Reviewing an antibody Fv against Streptomyces arsenate reductase

The target is arsenate reductase from Streptomyces, an enzyme that reduces arsenate to arsenite. The sequence used here may cover only one domain of the protein.

Target sequence: MEIWINPACSKCRSAVSLLDAEGADYTVRRYLEDVPSEDEIRAVLDRLGLEPWDITRTREAAAKELGLGEWARDAGARDRWITALAEHPGLIQRPIITADDGTAVVARTEEAVRDALSR

The site centres on a helix running from S10 to E22, with K11 and R13 at one end, L18 and A21 along its face, and the acidic D20 and E22 toward the other end. The following loop carries G23, A24, D25 and Y26. Nearby lie strand residues such as V28 and a second helical region around E110 and R114.

The binder is an antibody Fv with heavy (HC) and light (LC) variable domains. Binder residues carry an HC or LC prefix, and residues without one belong to the target. Numbering is sequential along each chain and follows no antibody scheme.

Starting design: VH: EVQLVESGGGLVQPGGSLRLSCAASGYILNDDLINWVRQAPGKGLEWVGMILPDFGYTRYNQKFKDRFTISVDKSKNTLYLQMNSLRAEDTAVYYCARDLGEVFSPAFAYWGQGTLVTVSS VL: DIQMTQSPSSLSASVGDRVTITCRASKTIKSRLAWYQQKPGKAPKLLIYSASSLQSGVPSRFSGSGSGTDFTLTISSLQPEDFATYYCQQTKKVPLTFGQGTKVEIK

Computed backbone of the complex, before any changes:
């Protein structure tokens, strides 16, 4: 199990607290310091079963500066969104847990964290 | 600075109920585990239960079998321990303790001063 | 449940002595172990977390070691303020459990 976290994010701390209380074994990726490549972002999107716009924090200043609200959300735009996430990793929604079975969830609720633990 | 202050302890008869409070200051109760720990006079430490306020996630020592309930009022930055059907063996100092928040090893870095509960006729 | 067994239950020592307290878990807890100091009438104070990490503000004469099931707290040169009761705690699995305590007394 791997968790992508920003330590300043309360939902990341809540997810880690729940994992620790349940005695889970996991590794931590501080994705703002150890920035994911475009290929790593593609891999995590595949594990999530999501598209890049589904995990983009569109209210962030960088999202507004890029005009992400005006970008298409289709196959033709997909690589542009992935490049934006790699260049602006603060746009990535967090935390993301990759479960032991290799699938992933955006773990912002108790249910999502527990679901990841059961996989 | 993080501070935890327990209150609500006192003398209560067997079978009675009591609600303890743990008021937090210097941070907002949300994303760290908060624990209740008790210590009977002259005895060791015993974990009662925990809450993660953000998710409302709670876990209890099964020894207390639904007699004790942990809750939080975020607007008052305070958590509570509701104790029902009290017994003489529940006589103890009750502490609230905040987790350090370190990955892989939650440890109780911040403790209140404790509040004494005495269950006696 | 994971039982924590401390040894010894009590000891007498002189200022300047090297003191060793052990803690054994009934199941592997990896490095998820904490050590606390408690003086009479006071709340416990965290000394060591993650088996070997020294908490901020704790003197360097305190150290922790071990992993799996066997853990040790060491005081390299006992000071007058170190006469207290010491507890280990596993933080791997609920219910979180403490050792029974080790009372360190003046000889």
């Amino acid at each position: 199990m791997e968790i992508w976290i920003n330590p300043a994010c309360s939902k990341c701390r809540s997810a880690v607290s729940l994992l620790d209380a349940e005695g889970a074994d996991y590794t931590v990726r501080r994705y703002l310091e150890d920035v994911p490549s475009e290929d790593e972002i593609r891999a995590v999107l595949d594990r999530l079963g999501l598209e890049p716009w589904d995990i983009t924090r569109t209210r962030e200043a960088a999202a507004k500066e890029l005009g992400l609200g005006e970008w298409a959300r289709d196959a033709g735009a997909r690589d542009r969104w992935i490049t934006a996430l790699a260049e602006h990793p603060g746009l990535i929604q967090r935390p993301i847990i990759t479960a032991d079975d290799g699938t992933a969830v955006v773990a912002r609720t108790e249910e999502a964290v527990r679901d990841a633990l059961s996989r | 600075e993080v501070q935890l202050v327990e209150s609500g302890g006192g003398l209560v008869q067997p079978g009675g109920s009591l609600r303890l409070s743990c008021a937090a200051s210097g941070y907002i109760l949300n994303d760290d585990l908060i624990n209740w720990v008790r210590q009977a006079p002259g005895k060791g430490l015993e974990w009662v239960g925990m809450i993660l306020p953000d998710f409302g996630y709670t876990r209890y020592n099964q020894k207390f079998k639904d007699r004790f309930t942990i809750s939080v009022d975020k607007s008052k930055n305070t958590l509570y321990l509701q104790m029902n059907s009290l017994r003489a063996e529940d006589t103890a100092v009750y502490y609230c303790a905040r987790d350090l928040g370190e990955v892989f090893s939650p440890a109780f870095a911040y403790w209140g001063q404790g509040t004494l509960v005495t269950v006696s006729s | 449940d994971i039982q924590m067994t401390q040894s010894p239950s009590s000891l007498s020592a002189s200022v300047g002595d090297r003191v060793t307290i052990t803690c054994r878990a009934s199941k592997t807890i990896k490095s998820r172990l904490a050590w606390y100091q408690q003086k009479p009438g006071k709340a416990p104070k965290l000394l060591i977390y993650s088996a070997s990490s020294l908490q901020s503000g704790v003197p360097s004469r305190f150290s922790g070691s071990g992993s799996g099931t066997d853990f040790t707290l060491t005081i390299s040169s006992l000071q007058p303020e170190d006469f207290a009761t010491y507890y280990c705690q596993q933080t791997k699995k609920v219910p979180l459990t403490f050792g029974q305590g080790t009372k360190v007394e003046i000889k």

At the start, HC CDR1 and CDR2 lie along the helix, HC CDR3 reaches toward D20 and Y26, and basic LC side chains meet D25. All structures and binding outcomes here are computational estimates, and none has been measured. Each candidate is built on and compared with the reference, the best design so far.

1. The first candidate combines HC L52S with LC R32Y, and the calculation strongly disfavors it. No reliable pose emerges, so only the old contacts can guide interpretation. HC L52 in CDR2 rests against S14 and S17, while LC R32 in CDR1 forms a salt bridge with D25 and a hydrogen bond to the A24 backbone. Serine offers much less packing surface, and tyrosine has no positive charge. Either swap could be responsible, and the starting design remains the reference.

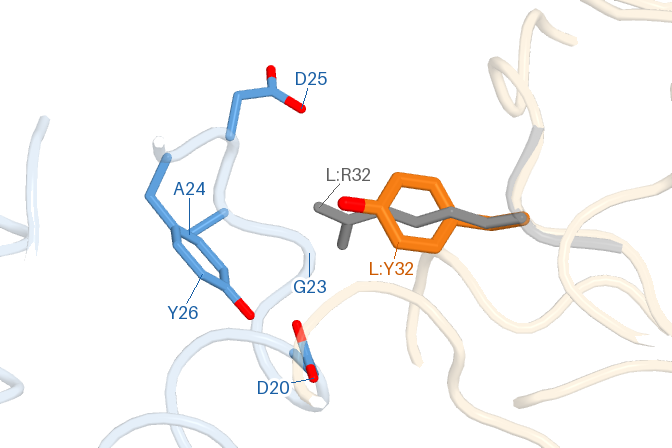
LC R32Y laid onto the earlier design's pose near D20, A24 and D25, with the old side chain gray, the new one orange and target residues blue. In every panel, a dashed line is a polar contact in that particular model; the text counts only contacts that most of the models share.

2. HC L33F, in CDR1, brings a large predicted loss. The leucine lies against S17 and A21 on the helix face, and the model cannot place the phenylalanine variant with confidence. Both side chains are hydrophobic, which suggests a problem of shape: a rigid ring may not fit where a branched chain does. The swap is dropped.

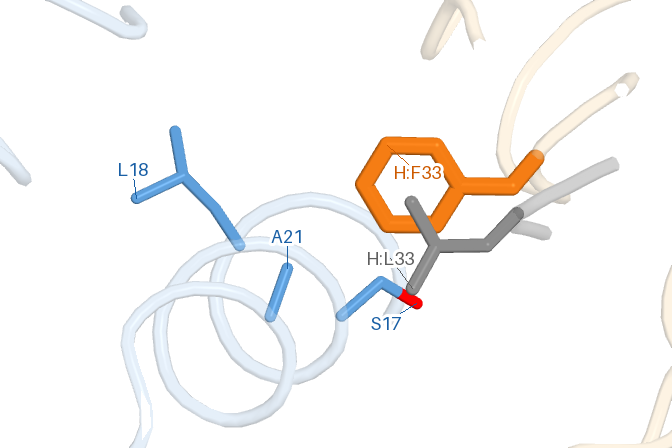
HC L33F beside target residues S17, L18 and A21.

3. With HC D32E, the design is predicted to bind better. The CDR1 aspartate only grazes S17, whereas glutamate forms a salt bridge with R13. The charge is unchanged, so the extra methylene probably supplies the reach needed to meet the arginine. HC D31 also gains a hydrogen bond to S10, and HC L52 now contacts L18. This candidate becomes the reference.

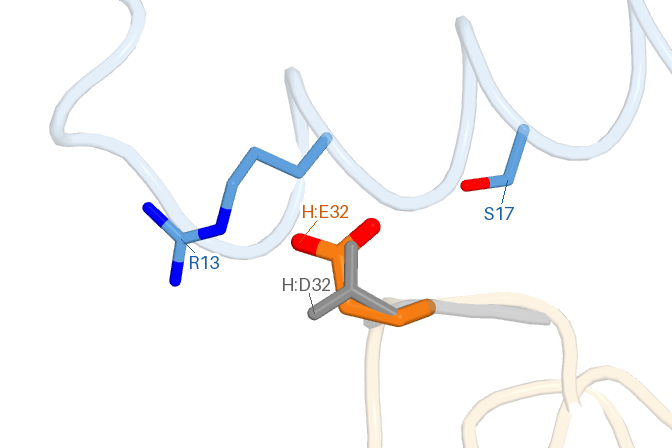
HC D32E with target residues R13 and S17.

4. HC L33H together with HC F55Y is far inferior by the score. The complex has no dependable pose. In the reference, HC L33 covers S17 and A21, and HC F55 in CDR2 nestles among S14, L18, T109 and E110. Both swaps introduce polar groups at packing positions, where they may shed water without finding a hydrogen-bond partner. Their effects cannot be separated, and neither is kept.

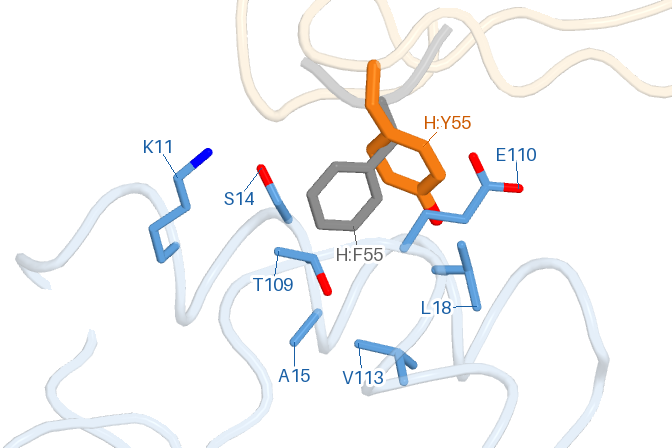
HC F55Y laid onto the earlier design's pose, among S14, L18, T109 and E110.

5. Pairing HC N30E with HC E32H makes the design much less likely to bind, by the model. HC N30 had a hydrogen bond to S10, but its replacement merely brushes S14. Histidine at HC 32 stays near R13 without the salt bridge. HC D31 also loses its bond to S10, and HC F104 gives up its backbone bond to D20 while picking up I5 and V16. The lost polar contacts plausibly outweigh the new packing, though neither swap is isolated. The reference stands.

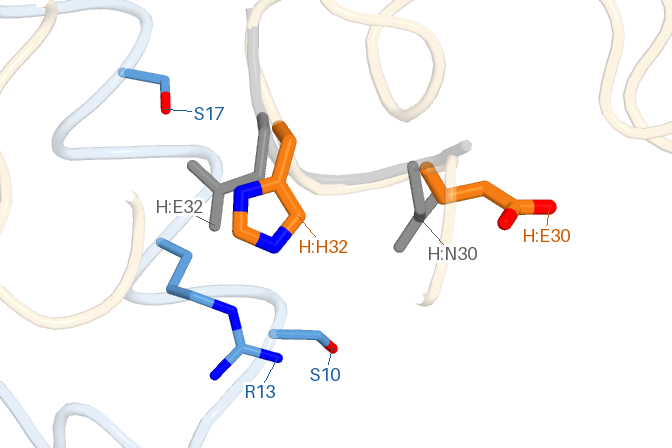
HC N30E and HC E32H near S10, R13 and S17.

6. The calculation heavily disfavors HC D31N with HC E32A. Asparagine keeps the backbone hydrogen bond to S17 and still lies against R13 and S14, but loses the bond to S10. Alanine hardly reaches the target. Together the swaps leave R13 with no acidic partner, a likely source of the penalty. The HC F104 backbone bond to D20 also disappears, and a new salt bridge from LC R32 to D20 does not make up the difference. Both swaps are discarded.

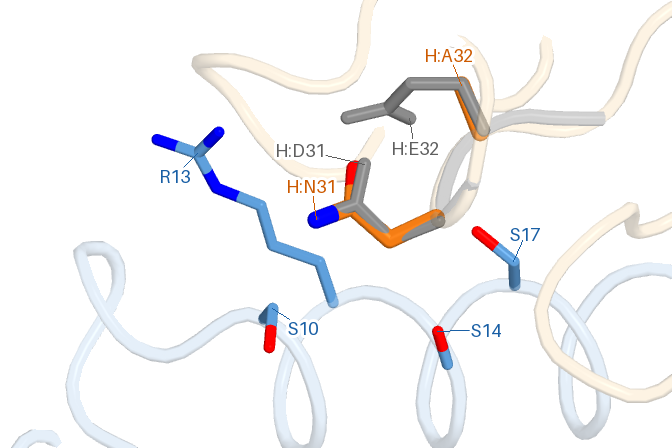
HC D31N and HC E32A with S10, R13, S14 and S17.

7. On its own, HC D31Y gives a predicted loss. Tyrosine preserves the packing against S10, R13 and S14 and the backbone bond to S17, and it trades the salt bridge with R13 for a hydrogen bond. Neither it nor HC N30 now bonds to S10. A bulky ring may sit awkwardly at this polar end of the helix and disturb the loop around it. The reference is unchanged.

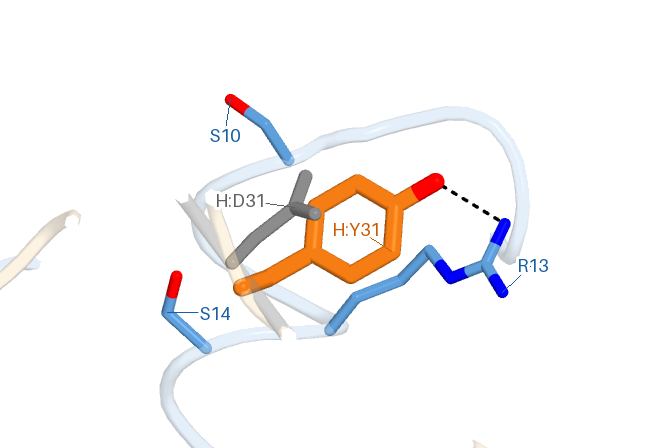
HC D31Y next to S10, R13 and S14.

8. A candidate carrying HC Y57I and LC V94W is predicted to bind far worse. It yields no trustworthy pose. HC Y57 in CDR2 spans L18, A21, E22, E110 and R114 and forms a hydrogen bond with E22, a role that isoleucine has neither the length nor the hydroxyl to fill. LC V94 in CDR3 only skims A21, and tryptophan could crowd that spot. Either explanation is possible, and the pair is set aside.

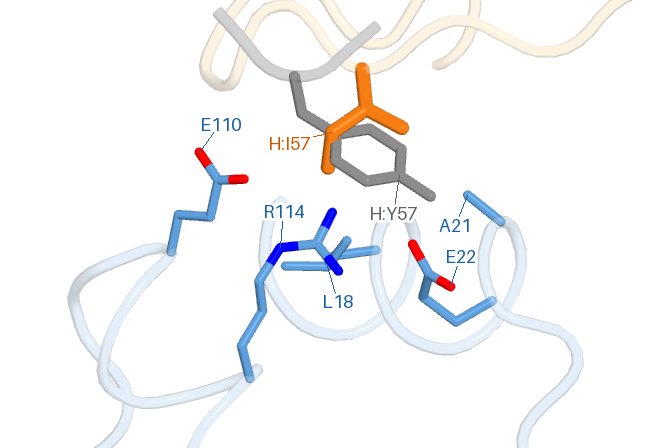
HC Y57I among L18, A21, E22, E110 and R114.

9. HC L33F, now on the background containing HC E32, is markedly inferior by the score. This time there is a pose, and phenylalanine contacts S17 and A21 just as leucine does. The changes appear nearby: HC N30 and HC D31 lose their hydrogen bonds to S10, and HC L52 loses L18. The larger ring may keep its own contacts by displacing its neighbours. Leucine stays.

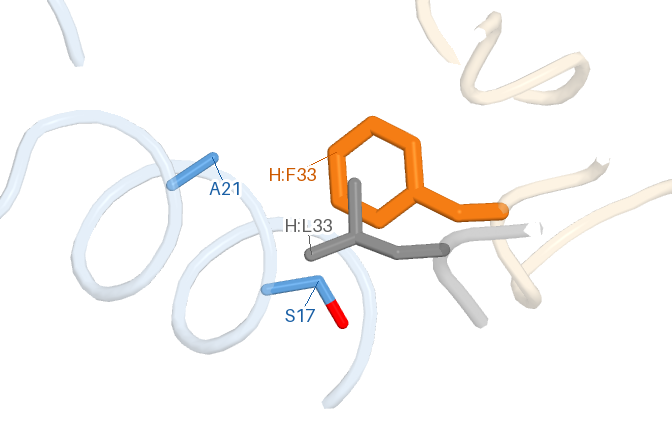
HC L33F against S17 and A21.

10. HC P106L, in CDR3, is favored by the calculation. Proline makes only glancing contact with D20 in the reference, while leucine packs against it. The longer side chain probably fills space along the nonpolar part of the aspartate, and removing proline may also let the loop adjust. The predicted gain comes even though HC L33 loses A21 and HC L52 loses L18. The new reference carries HC E32 and HC L106.

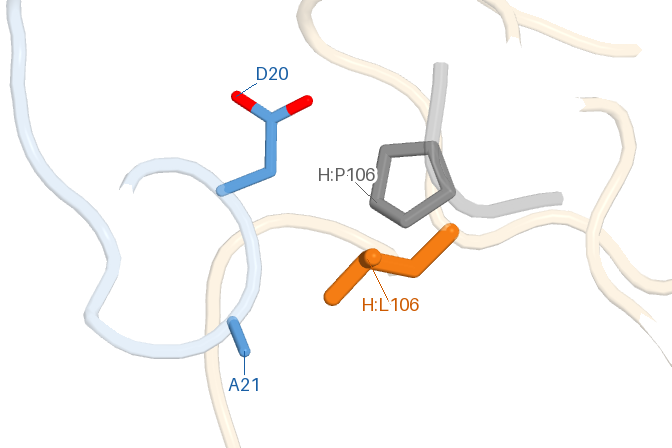
HC P106L near D20 and A21.

11. HC D54N leaves the design less likely to bind, by the model. The CDR2 aspartate forms a salt bridge with K11 and a hydrogen bond with S14. Asparagine, nearly the same shape but neutral, makes hydrogen bonds to S10, K11 and S14. HC F55 adds contact with A15, and HC N30 loses its bond to S10. The result suggests that a charge pair with K11 is worth more here than extra neutral hydrogen bonds, and aspartate is retained.

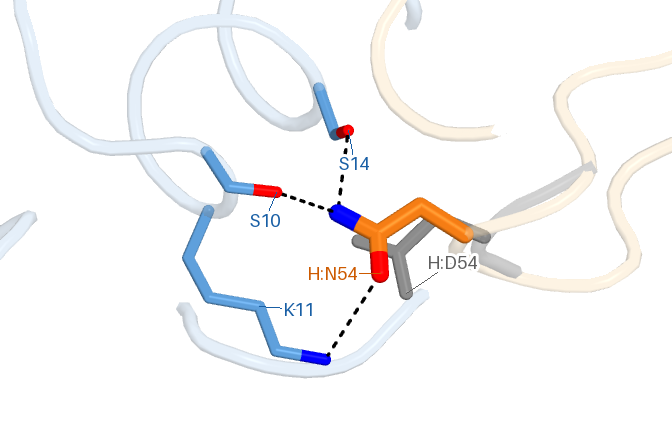
HC D54N with S10, K11 and S14.

12. A large predicted loss follows HC F55H. The phenylalanine sits between the two helical regions, touching S14, L18, R108, T109, E110 and V113, and the histidine variant cannot be positioned with confidence. A smaller, more polar ring is probably a poor match for the nonpolar surfaces of L18 and V113. Because this swap comes alone, it shows the sensitivity of the position more directly than candidate 4 does. The reference holds.

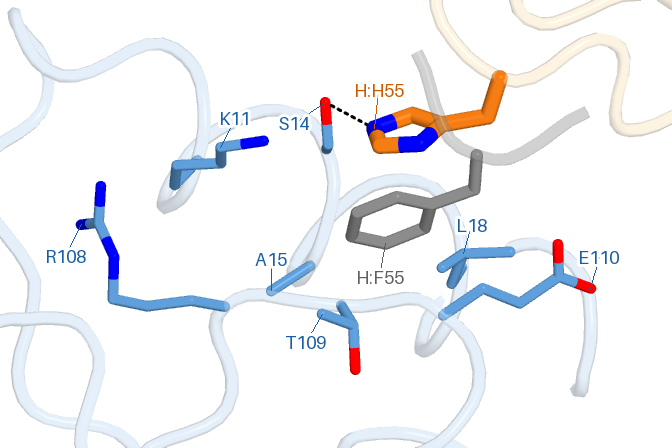
HC F55H among S14, L18, R108, T109 and E110.

13. HC D54E combined with HC R59I is strongly disfavored by the calculation. Glutamate reproduces the aspartate's contacts with K11 and S14. Isoleucine, at the other end of CDR2, exchanges the arginine's salt bridge to E22 for packing on A21. That lost charge pair is the more obvious suspect, but HC N30 and HC D31 also lose their bonds to S10, and HC Y57 loses A21. The longer acid could therefore contribute too, and neither swap goes forward.

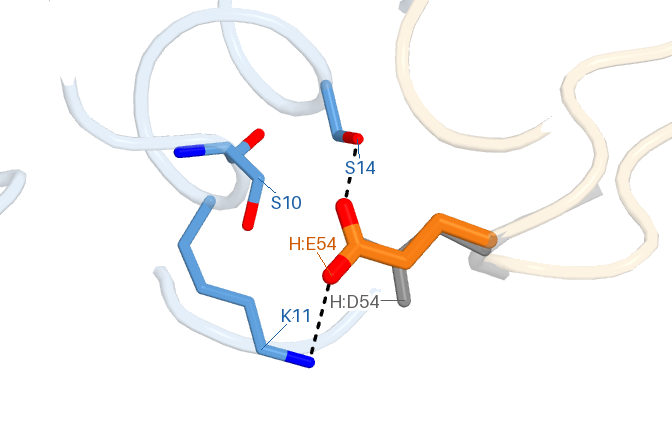
HC D54E near S10, K11 and S14.

14. With HC L52A alone, the design is predicted to bind much worse. No convincing pose is found. Leucine covers S14 and S17, and cutting it back to a methyl group would probably leave a gap against the helix. This agrees with candidate 1, where serine also shortens this side chain, although it does not tell us what LC R32Y does there. HC L52 remains.

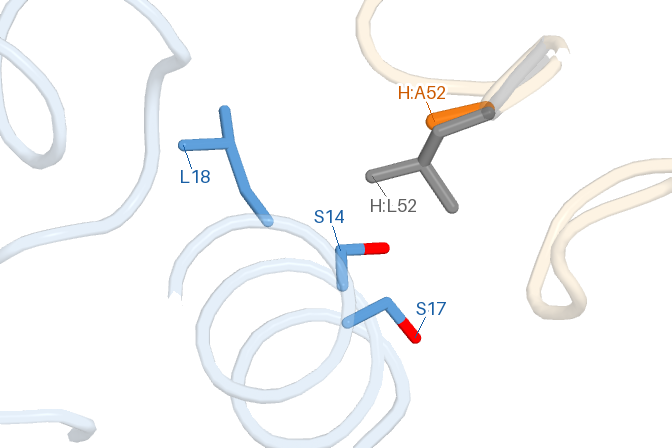
HC L52A laid onto the earlier design's pose beside S14, S17 and L18.

15. LC V94I is about level with the reference by the score. In the current pose, valine packs on A21 and shares a backbone-to-backbone hydrogen bond with it. Isoleucine barely meets A21, while LC R32 gains a hydrogen bond to the D20 backbone. These changes may offset each other, and the added carbon offers no evident advantage. Valine is kept.

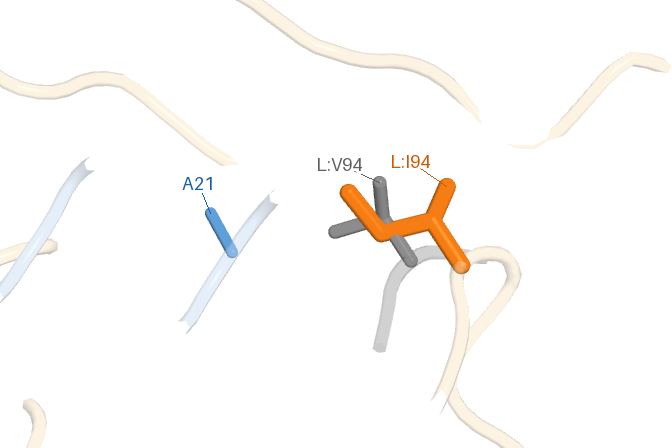
LC V94I next to A21.

16. HC D31G together with HC F104G produces a predicted gain. Glycine at HC 31 gives up the hydrogen bond to S10 and the salt bridge with R13, but makes a backbone bond to S17, and HC E32 still pairs with R13. Glycine at HC 104 loses the packing on Y26 while keeping the backbone bond to D20. Elsewhere, HC V103 gains V28, LC R32 bonds to the D20 backbone, and HC N30 loses S10. The contacts do not fully explain the gain, though glycine may let the loops settle more comfortably. Neither swap can be credited alone, and both enter the reference.

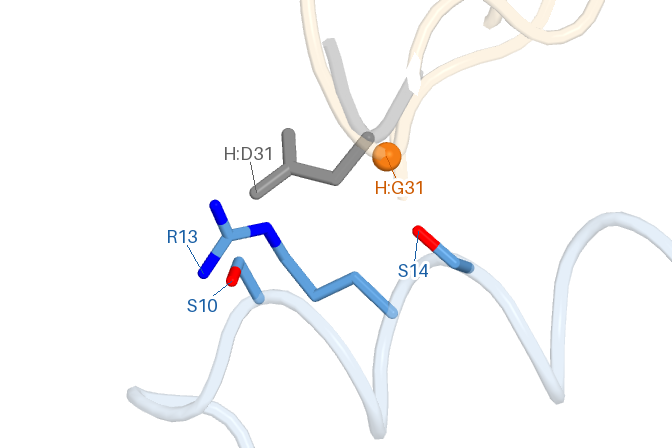
HC D31G near S10, R13 and S14.

17. Placed on the glycine-containing reference, HC L33F is inferior by the score. Leucine here contacts only S17, and phenylalanine adds A21. HC L106 also gains A21 and LC R32 forms a salt bridge with D20, but HC Y57 loses its contact with A21. The ring may be competing with that tyrosine for space. The penalty is smaller than on the earlier backgrounds, yet the extra contacts still bring no benefit, and leucine is retained.

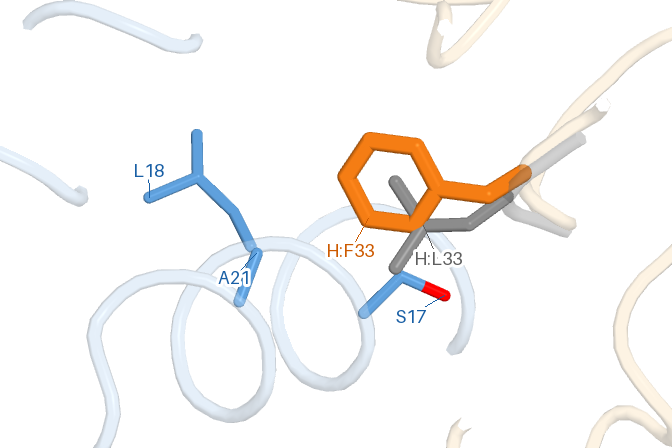
HC L33F with S17, L18 and A21.

The best design overall is candidate 16, which is predicted to bind far better than the start and has a confidently modelled interface. It carries HC D31G, HC D32E, HC F104G and HC P106L, with the LC unchanged.

Final design: VH: EVQLVESGGGLVQPGGSLRLSCAASGYILNGELINWVRQAPGKGLEWVGMILPDFGYTRYNQKFKDRFTISVDKSKNTLYLQMNSLRAEDTAVYYCARDLGEVGSLAFAYWGQGTLVTVSS VL: DIQMTQSPSSLSASVGDRVTITCRASKTIKSRLAWYQQKPGKAPKLLIYSASSLQSGVPSRFSGSGSGTDFTLTISSLQPEDFATYYCQQTKKVPLTFGQGTKVEIK

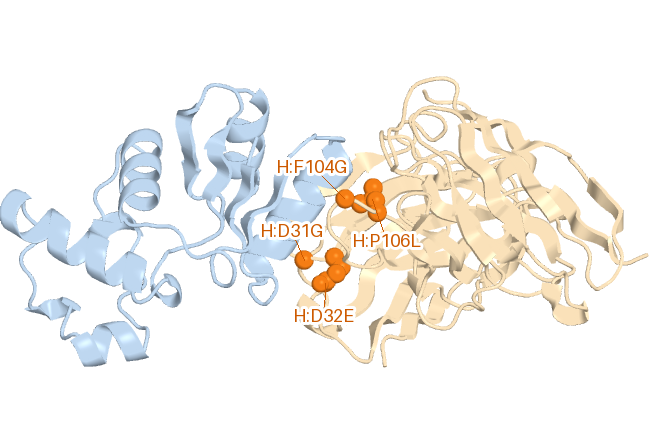
The whole final complex, with the target pale blue, the binder pale orange and the side chains that differ from the start as orange spheres.

For this target, the predictions favor close packing along the helix, flanked by complementary charges. The packing calls for leucine at HC 33 and HC 52 against S17 and S14, phenylalanine at HC 55 between L18 and the region around E110, and leucine at HC 106 against D20. Tyrosine at HC 57 covers a broad patch and bonds to E22, though it is never varied alone.

The basic end of the helix favors acids: glutamate at HC 32 to reach R13, and aspartate at HC 54 for K11. At the acidic end, the best model pairs HC R59 with E22, and LC K30 and LC K92 with D25, although no swap isolates their value. HC 31 and HC 104 bind through their backbones in that model, and glycines there are favored as a pair.

The predictions argue against rings at HC 33, tyrosine at HC 31, small side chains at HC 52, polar rings at HC 55, and leaving K11 or R13 without an acidic partner. On this surface, they reward fit and well-placed charge more consistently than added contacts.